The target is the SHD domain of mouse Stonin-1: GWSFMLRIPEKKNMMSSRQWGPIFLKVLPGGILQMYYEKGLEKPFKEFQLDPHCRLSEPKLENFSMAGKIHTVKVEHVSYSEKRKYHAKTEVVHEPEVEQMLKLGSTEHRDFLEFLTTVEEELIKLPATAKPKN

The starting nanobody, numbered sequentially along its chain, is: EVQLVESGGGLVQPGGSLTLSCAASGSISSFILMAWYRQAPGKKRELVAEILWDGDANYMDSVKGRFTISRDNAKNSVYLQMNSLRAEDTAVYYCAADAFNDFGTSDYHWGQGTLVTVSS

Co-folded model of the target and the binder:
Amino acid sequence: GWSFMLRIPEKKNMMSSRQWGPIFLKVLPGGILQMYYEKGLEKPFKEFQLDPHCRLSEPKLENFSMAGKIHTVKVEHVSYSEKRKYHAKTEVVHEPEVEQMLKLGSTEHRDFLEFLTTVEEELIKLPATAKPKN
Amino acid sequence: EVQLVESGGGLVQPGGSLTLSCAASGSISSFILMAWYRQAPGKKRELVAEILWDGDANYMDSVKGRFTISRDNAKNSVYLQMNSLRAEDTAVYYCAADAFNDFGTSDYHWGQGTLVTVSS
């Protein structure tokens, strides 16, 4: 597991301007991401199950006004929809739809790379029949 | 589903103290943000205090130094300690939480409210 950060979304009427908050992050066999408030807790506050339609975005080194430079990556879910013409029954292009599921970051480049590698290894092992729940 | 249950409201004299509590239950066991709002008769609901999961707290100006928000992440609970109460603090107080269904996107959940009356 690693000391990581979770992106804090902007909310209507929120007083805080904080961009990132600390978490302890684990990746379990079977593609389960576990997020803890701190290292050493018995239960995660959140689990996220990867499925074969999940991917990692291109990693970035981003500069945030208050948090400074952070290595960032998104966990995204890609779904495809078919478009058909009425009365023609044409199979026309699967158009991908990309949904951001998580945005994660680290100031420690080595930990960041280890996380990326671990997730990619789990993604290639996932059974083809699994789909994430929202 | 998420349920927020407030308690601790009541009648108190000016200068008195009161502790509000709010416990979250249901299928979501954690929140990125918990908050207290209040609404006095004839006024808009206003944000009183908020607290992030790591304990970072913010307050409206009129309650700074008098009110303290805190949270117990193990119990999914948020508290509002109200000291030096004034007549203008009279309102229905609402607990609010930002429920994590999928990180980066969430809806606010609201409690039913608890009445605080500051009167002689």

All structures and outcomes here are computed rather than measured, with each effect judged by comparing predicted interfaces.

What does D98E, in CDR3 of the starting nanobody, do to the ranking?

Prediction: The mutant ranks about the same, so the starting design remains the parent, the best design so far and the one that receives the next edit. Glutamate keeps the negative charge and adds a little reach, but neither version has a reliable pose from which to read contacts.

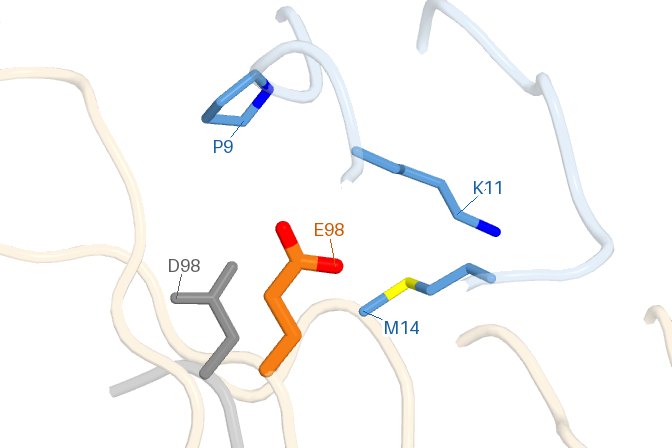
D98E is shown with target P9, K11 and M14, the old side chain in gray, the new one in orange and target residues in blue. The close-ups each come from a single predicted structure, whose polar contacts are dashed; the text goes by what most predictions agree on, which may be fewer bonds.

How does the parent respond to F103A in CDR3?

Prediction: The ranking is essentially unchanged, and the parent stays. The binder's placement is uncertain with or without the aromatic ring, so this tie says little about what F103 could contribute in a settled interface.

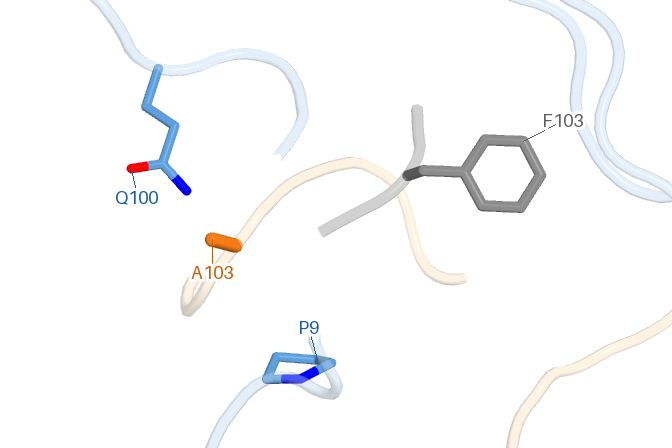
F103A is shown with target P9 and Q100, the old binder laid onto the new pose.

What follows from Y108W, which enlarges an aromatic side chain near the end of CDR3?

Prediction: This mutant ranks better and becomes the parent. The nanobody now adopts a well-defined pose, yet W108 makes no consistent contact with the target. An indirect effect on the loop is possible, but the contacts do not explain the gain.

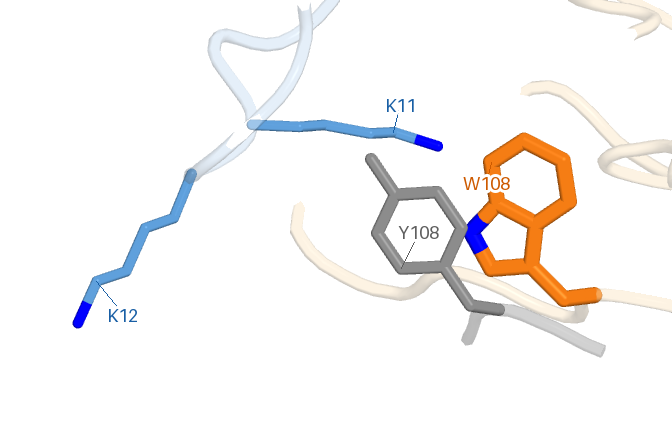
Y108W appears with target K11 and K12.

With W108 in place, how does S30W in CDR1 fare?

Prediction: It ranks level with the parent and is not kept. S30 rests against target F45, and their backbones share a hydrogen bond. W30 lacks that bond but spreads over target L6, Y37, F45 and K46. Elsewhere, binder F31 loses its backbone hydrogen bond to target Y37, and binder D98 its salt bridge to target K11. Broader packing may be offset by these polar losses.

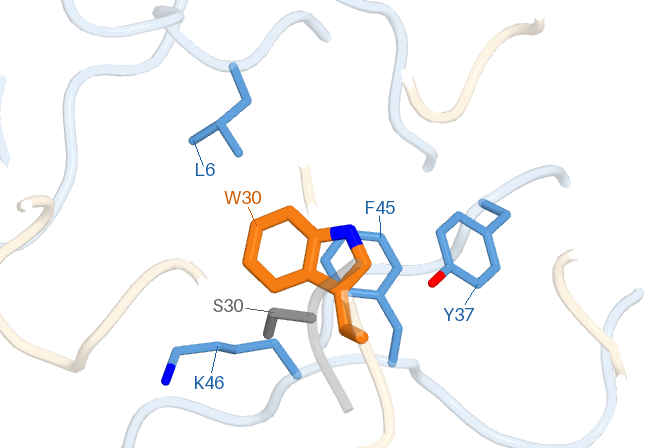
S30W is drawn with target L6, Y37, F45 and K46.

What is the effect of D54W in CDR2?

Prediction: No clear change in binding is predicted, and the parent stands. D54 forms a salt bridge with target R18 and touches P22, whereas W54 lies across target I8, R18, G21 and P22. Trading a charge pair for a wider nonpolar contact appears to come out even here.

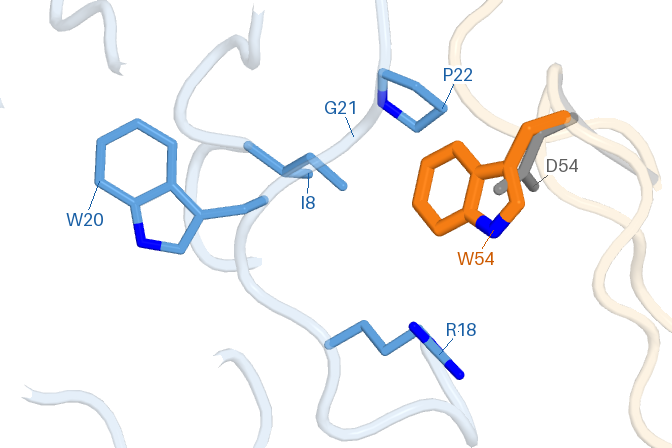
D54W is shown with target I8, R18, W20, G21 and P22.

Where does S30W/F103V/G104D, spanning CDR1 and CDR3, rank?

Prediction: It ranks far worse, loses its defined pose and is dropped. In the parent, F103 lies against target R7, P9, L102 and K103, while G104 grazes target P9. S30W alone is neutral on this parent, which points to the CDR3 pair. Valine covers less surface, and aspartate adds charge while restricting the backbone, but their effects cannot be separated.

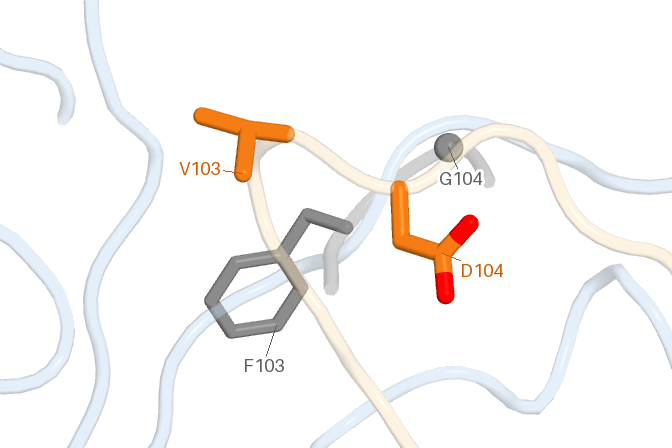
F103V and G104D are shown with the old binder laid onto the new pose and no target residue near enough to draw.

What happens with N58Y in CDR2?

Prediction: The edit is predicted to weaken binding greatly, so the parent stays. N58 sits against target M15, and with tyrosine the nanobody can no longer be placed reliably. The ring may be too bulky for the space that the parent's pose leaves beside this target loop.

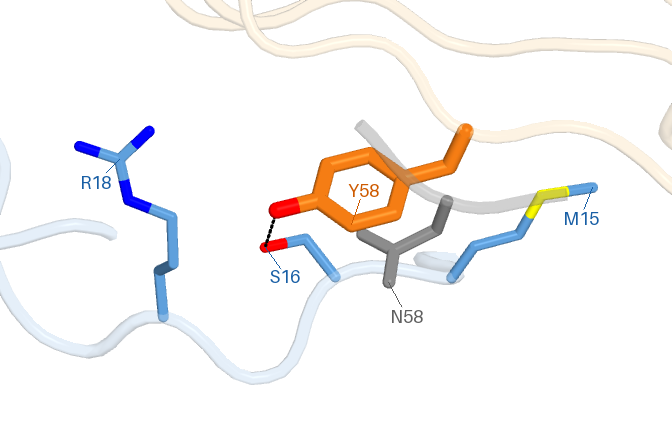
N58Y appears with target M15, S16 and R18.

How does S30W/D54W/W108Y, with an edit in each CDR, compare with the parent?

Prediction: It ranks better, and all three edits carry forward. W30 exchanges serine's backbone bond to target F45 for contact with target L6, Y37, F45 and K46. W54 gives up the salt bridge to cover target I8, R18, G21 and P22. Position 108 has no lasting contact either way, while the backbone of binder S106 gains a hydrogen bond to target K11. Each new tryptophan is neutral alone, so they may work better together, though the return to Y108 could also matter.

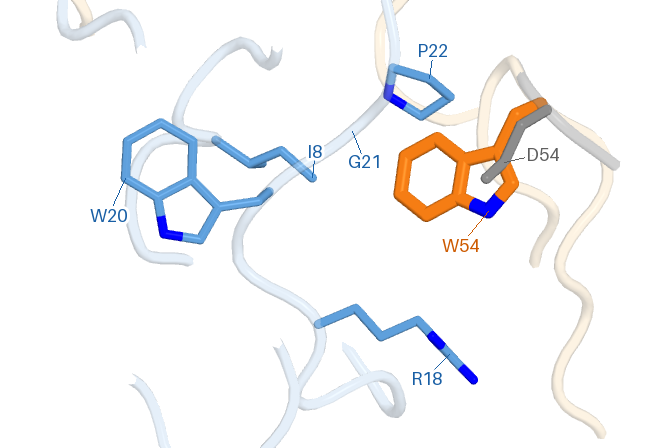
D54W, from this combination, is drawn with target I8, R18, W20, G21 and P22.

What does E50W/W54M/F100Y, in CDR2 and CDR3, do to this parent?

Prediction: Much weaker binding is predicted, and the mutant, which has no dependable pose, is set aside. The parent's E50 touches target M14 and M15 and hydrogen bonds to the backbone of M15 and S16. Tryptophan cannot accept those bonds and may crowd the loop. However, W54M also removes the ring beside target G21 and P22, and F100Y adds a hydroxyl to a ring touching target P9 and L102, so the cause is not isolated.

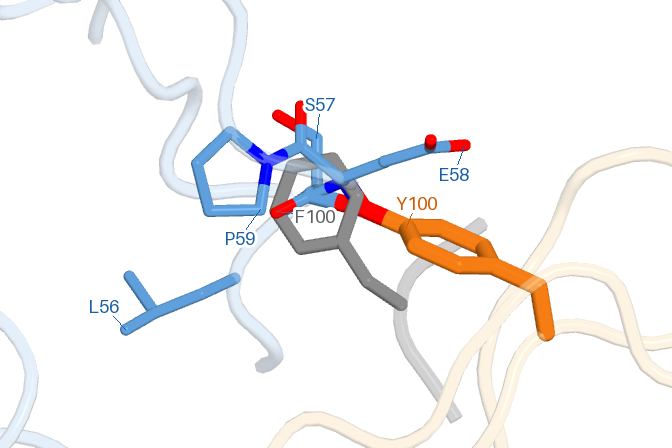
F100Y is shown with target L56, S57, E58 and P59, the old binder laid onto the new pose.

What comes of A99V/D107K, both in CDR3?

Prediction: The pair ranks far better and gives the new parent. Position 99 has no stable target contact before or after, and K107 loses the faint contact that D107 has with target K11. The pose shifts: binder I28 meets target F45, and the backbones of binder S29 and F31 hydrogen bond to target Y37, while binder E50 loses its bonds to the target backbone. The edits may reshape CDR3 and so reseat CDR1, but neither can be credited alone.

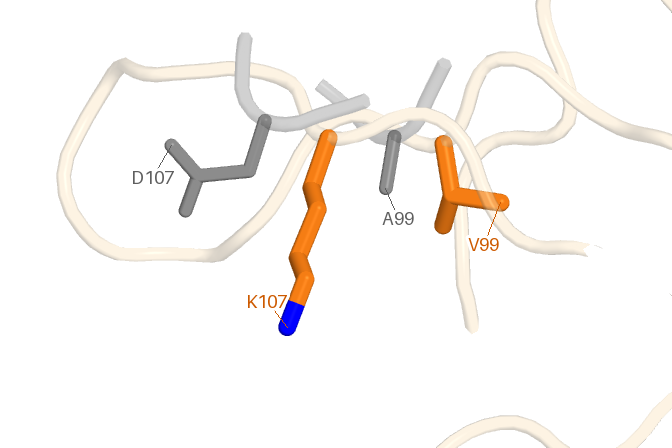
D107K and A99V are shown with no target residue near enough to draw.

How does W53Y/N58Y, which puts two tyrosines in CDR2, fare?

Prediction: It ranks far worse and is not kept. W53 touches target I8, G21 and Y37 and hydrogen bonds to the backbone of P22. Y53 bonds to the backbones of target G21 and P22 and reaches I23, but leaves I8. Y58 adds target S16 to its contact with M15. Despite these additions, the pose shifts and the newly gained CDR1 contacts with target Y37 and F45 disappear. N58Y alone is harmful on an earlier parent, so W53Y need not be the cause.

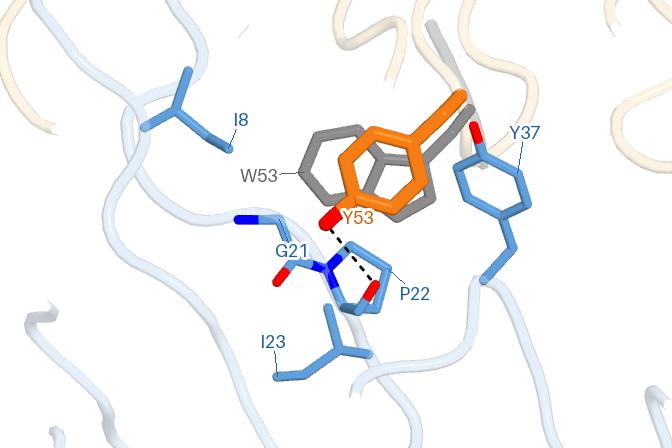
W53Y is drawn with target I8, G21, P22, I23 and Y37.

Where does F31M/W54F/F100E, which changes an aromatic residue in each CDR, rank?

Prediction: It roughly ties with the parent, which stays. Although the pose moves, M31 retains the hydrogen bond to target Y37, plausibly because that bond uses the binder's backbone. F54 still covers target I8, G21 and P22 but no longer R18. E100 trades the ring's contact with target P9 for a salt bridge to K46. These changes may be individually mild or may cancel.

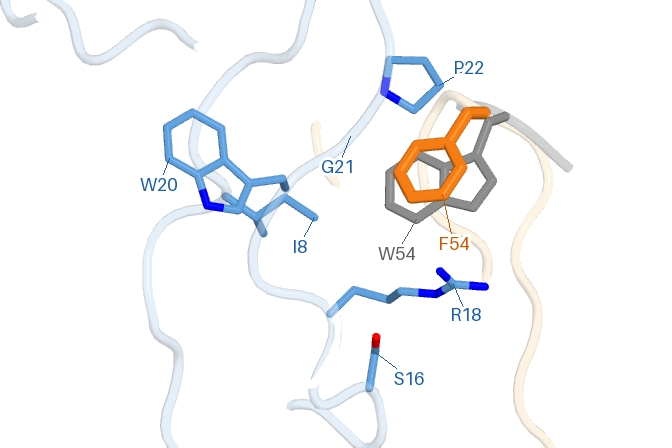
W54F appears with target I8, S16, R18, W20, G21 and P22.

What is the effect of D102W in CDR3?

Prediction: Binding is predicted to weaken sharply, and the parent keeps D102. The aspartate forms a salt bridge with target K46, whereas tryptophan lies against target K46, F48 and M101 in a shifted pose. Binder I28, S29 and N73 also lose their links to target F45, Y37 and E38, respectively. The added nonpolar surface apparently cannot repay the lost charge pair and the displacement.

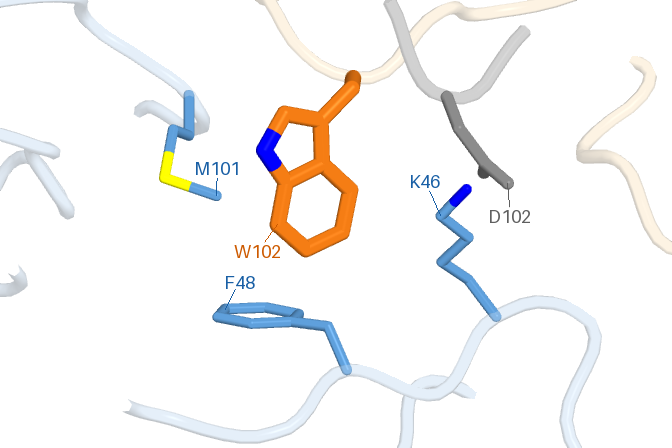
D102W is shown with target K46, F48 and M101.

How does the parent respond to L52F/W53A/N101Y in CDR2 and CDR3?

Prediction: The mutant ranks far worse and is discarded. A53 reaches only target Y37, giving up I8, G21 and the hydrogen bond to P22. Position 52 moves from target M15 and S16 to R18, and position 101 loses a glancing contact with target K46. Removing the W53 ring is a likely cause, though the other edits may contribute.

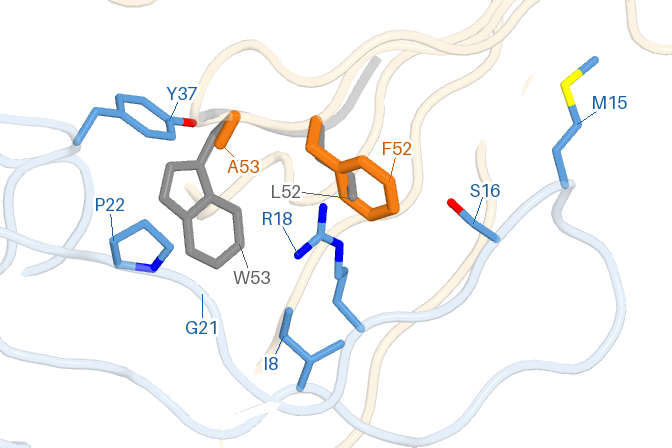
W53A and L52F are drawn with target I8, M15, S16, R18, G21, P22 and Y37.

What happens with I32N/E50W/N58Y in CDR1 and CDR2?

Prediction: This combination is predicted to weaken binding greatly, leaving the parent in place. No trustworthy pose remains. In the parent, I32 touches target I8, while E50 and N58 both meet target M15. Asparagine is a polar partner for that isoleucine, and two large rings may crowd the methionine. Crowding would fit the earlier mutants containing E50W or N58Y.

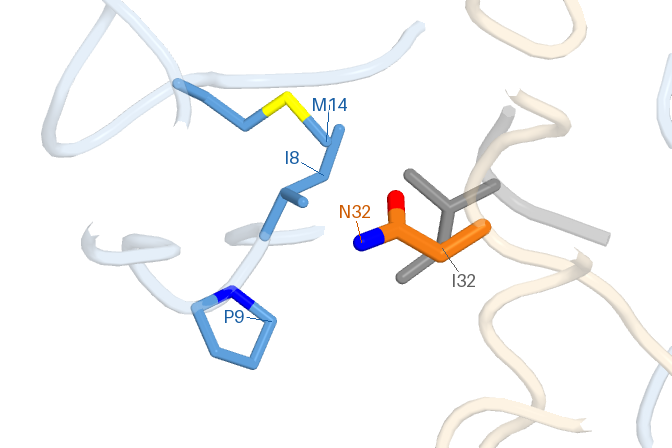
I32N appears with target I8, P9 and M14.

What does W53T do on its own in CDR2?

Prediction: It ranks far worse, so W53 stays. Like alanine, threonine retains only target Y37, losing I8, G21 and the hydrogen bond to the P22 backbone, and the pose shifts. This single edit isolates the importance of position 53. The indole probably suits the site because it offers both a broad face and a hydrogen bond donor.

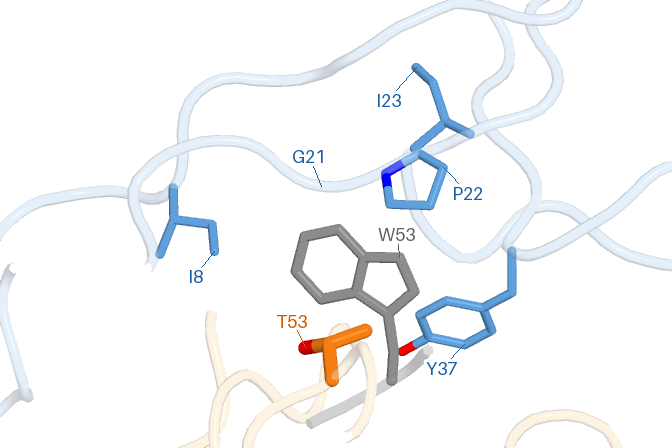
W53T is shown with target I8, G21, P22, I23 and Y37.

How does S29W in CDR1 compare with the parent?

Prediction: The mutant ranks worse and is not carried forward. Position 29 keeps its backbone hydrogen bond to target Y37, but the ring gains no steady contact. Elsewhere, binder E50 and N58 leave target M15, though binder W30, L52 and W53 each add a contact. The bulk may disturb the fit indirectly, since the local contacts do not explain the drop.

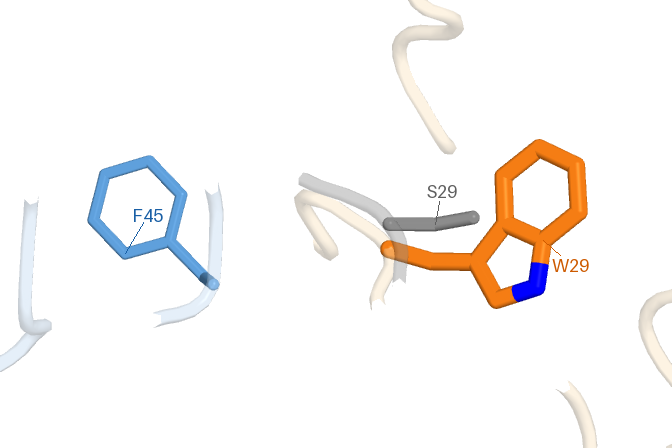
S29W is drawn with target F45.

What follows from W30S/W54F/S106D, spread across the three CDRs?

Prediction: Far weaker binding is predicted, and the parent stands. In a shifted pose, S30 keeps target F45 but loses L6 and P9, while F54 touches the same residues as W54. D106 only skims target E10, K11 and K12, without serine's hydrogen bond to K11. Since W54F is tolerated in an earlier combination, the edits at 30 and 106 are the likelier causes.

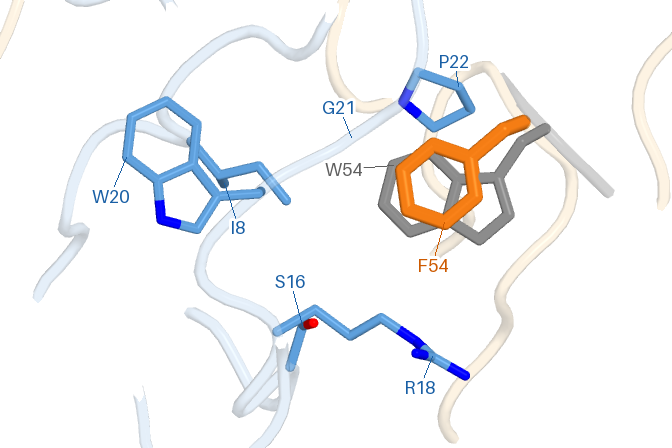
W54F is shown with target I8, S16, R18, W20, G21 and P22.

Where does S106T, which adds a methyl group in CDR3, rank?

Prediction: It ranks about even with the parent and is not adopted. S106 hydrogen bonds to target K11, which T106 merely brushes. Among other changes, binder E50 gains a salt bridge with target R18. The bond from position 106 therefore seems dispensable, or at least replaceable.

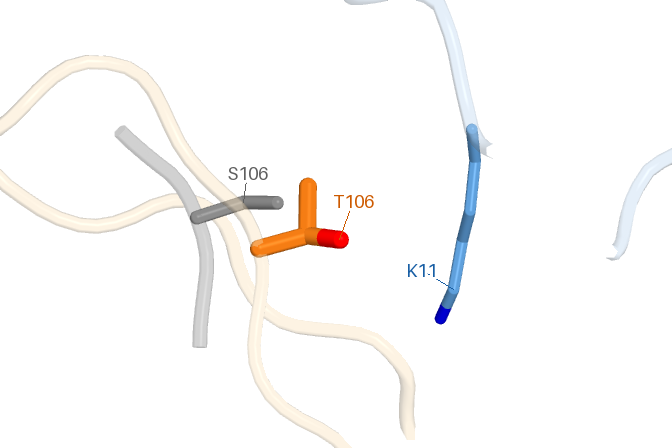
S106T appears with target K11.

The best design overall carries S30W/D54W/A99V/D107K, ranks far better than the start and has a confidently predicted interface: EVQLVESGGGLVQPGGSLTLSCAASGSISWFILMAWYRQAPGKKRELVAEILWWGDANYMDSVKGRFTISRDNAKNSVYLQMNSLRAEDTAVYYCAADVFNDFGTSKYHWGQGTLVTVSS

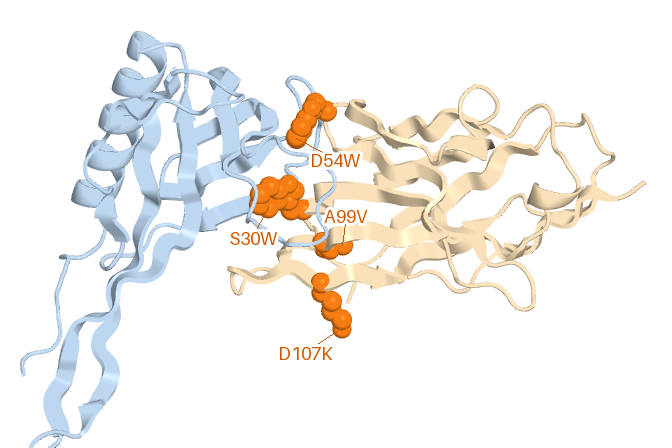
The whole final complex shows the target in pale blue and the binder in pale orange, with side chains that differ from the start as orange spheres.

Against this target, the predictions favor large aromatic side chains at selected binder positions. The clearest is W53, which covers target I8, G21 and Y37 and hydrogen bonds to the P22 backbone. Beside it, W54 covers target I8, R18, G21 and P22, and phenylalanine may also serve. W30 spans target L6, P9 and F45. The tryptophans at 30 and 54 are favored only as part of a combination. V99 and K107 are favored as a pair, apparently through an indirect effect.

Around this core, the predictions favor an acidic residue at binder position 102, facing target K46. The best pose also pairs binder D56 with target R18 and binder D98 with target K11, and has hydrogen bonds from the CDR1 backbone to target Y37 and from binder framework N73 to target E38. The changes to avoid are shrinking W53, placing tryptophan at 29 or 102, and setting a large ring beside target M15 at binder position 58 or, less certainly, 50. Changing binder F103 and G104 together to valine and aspartate is also disfavored.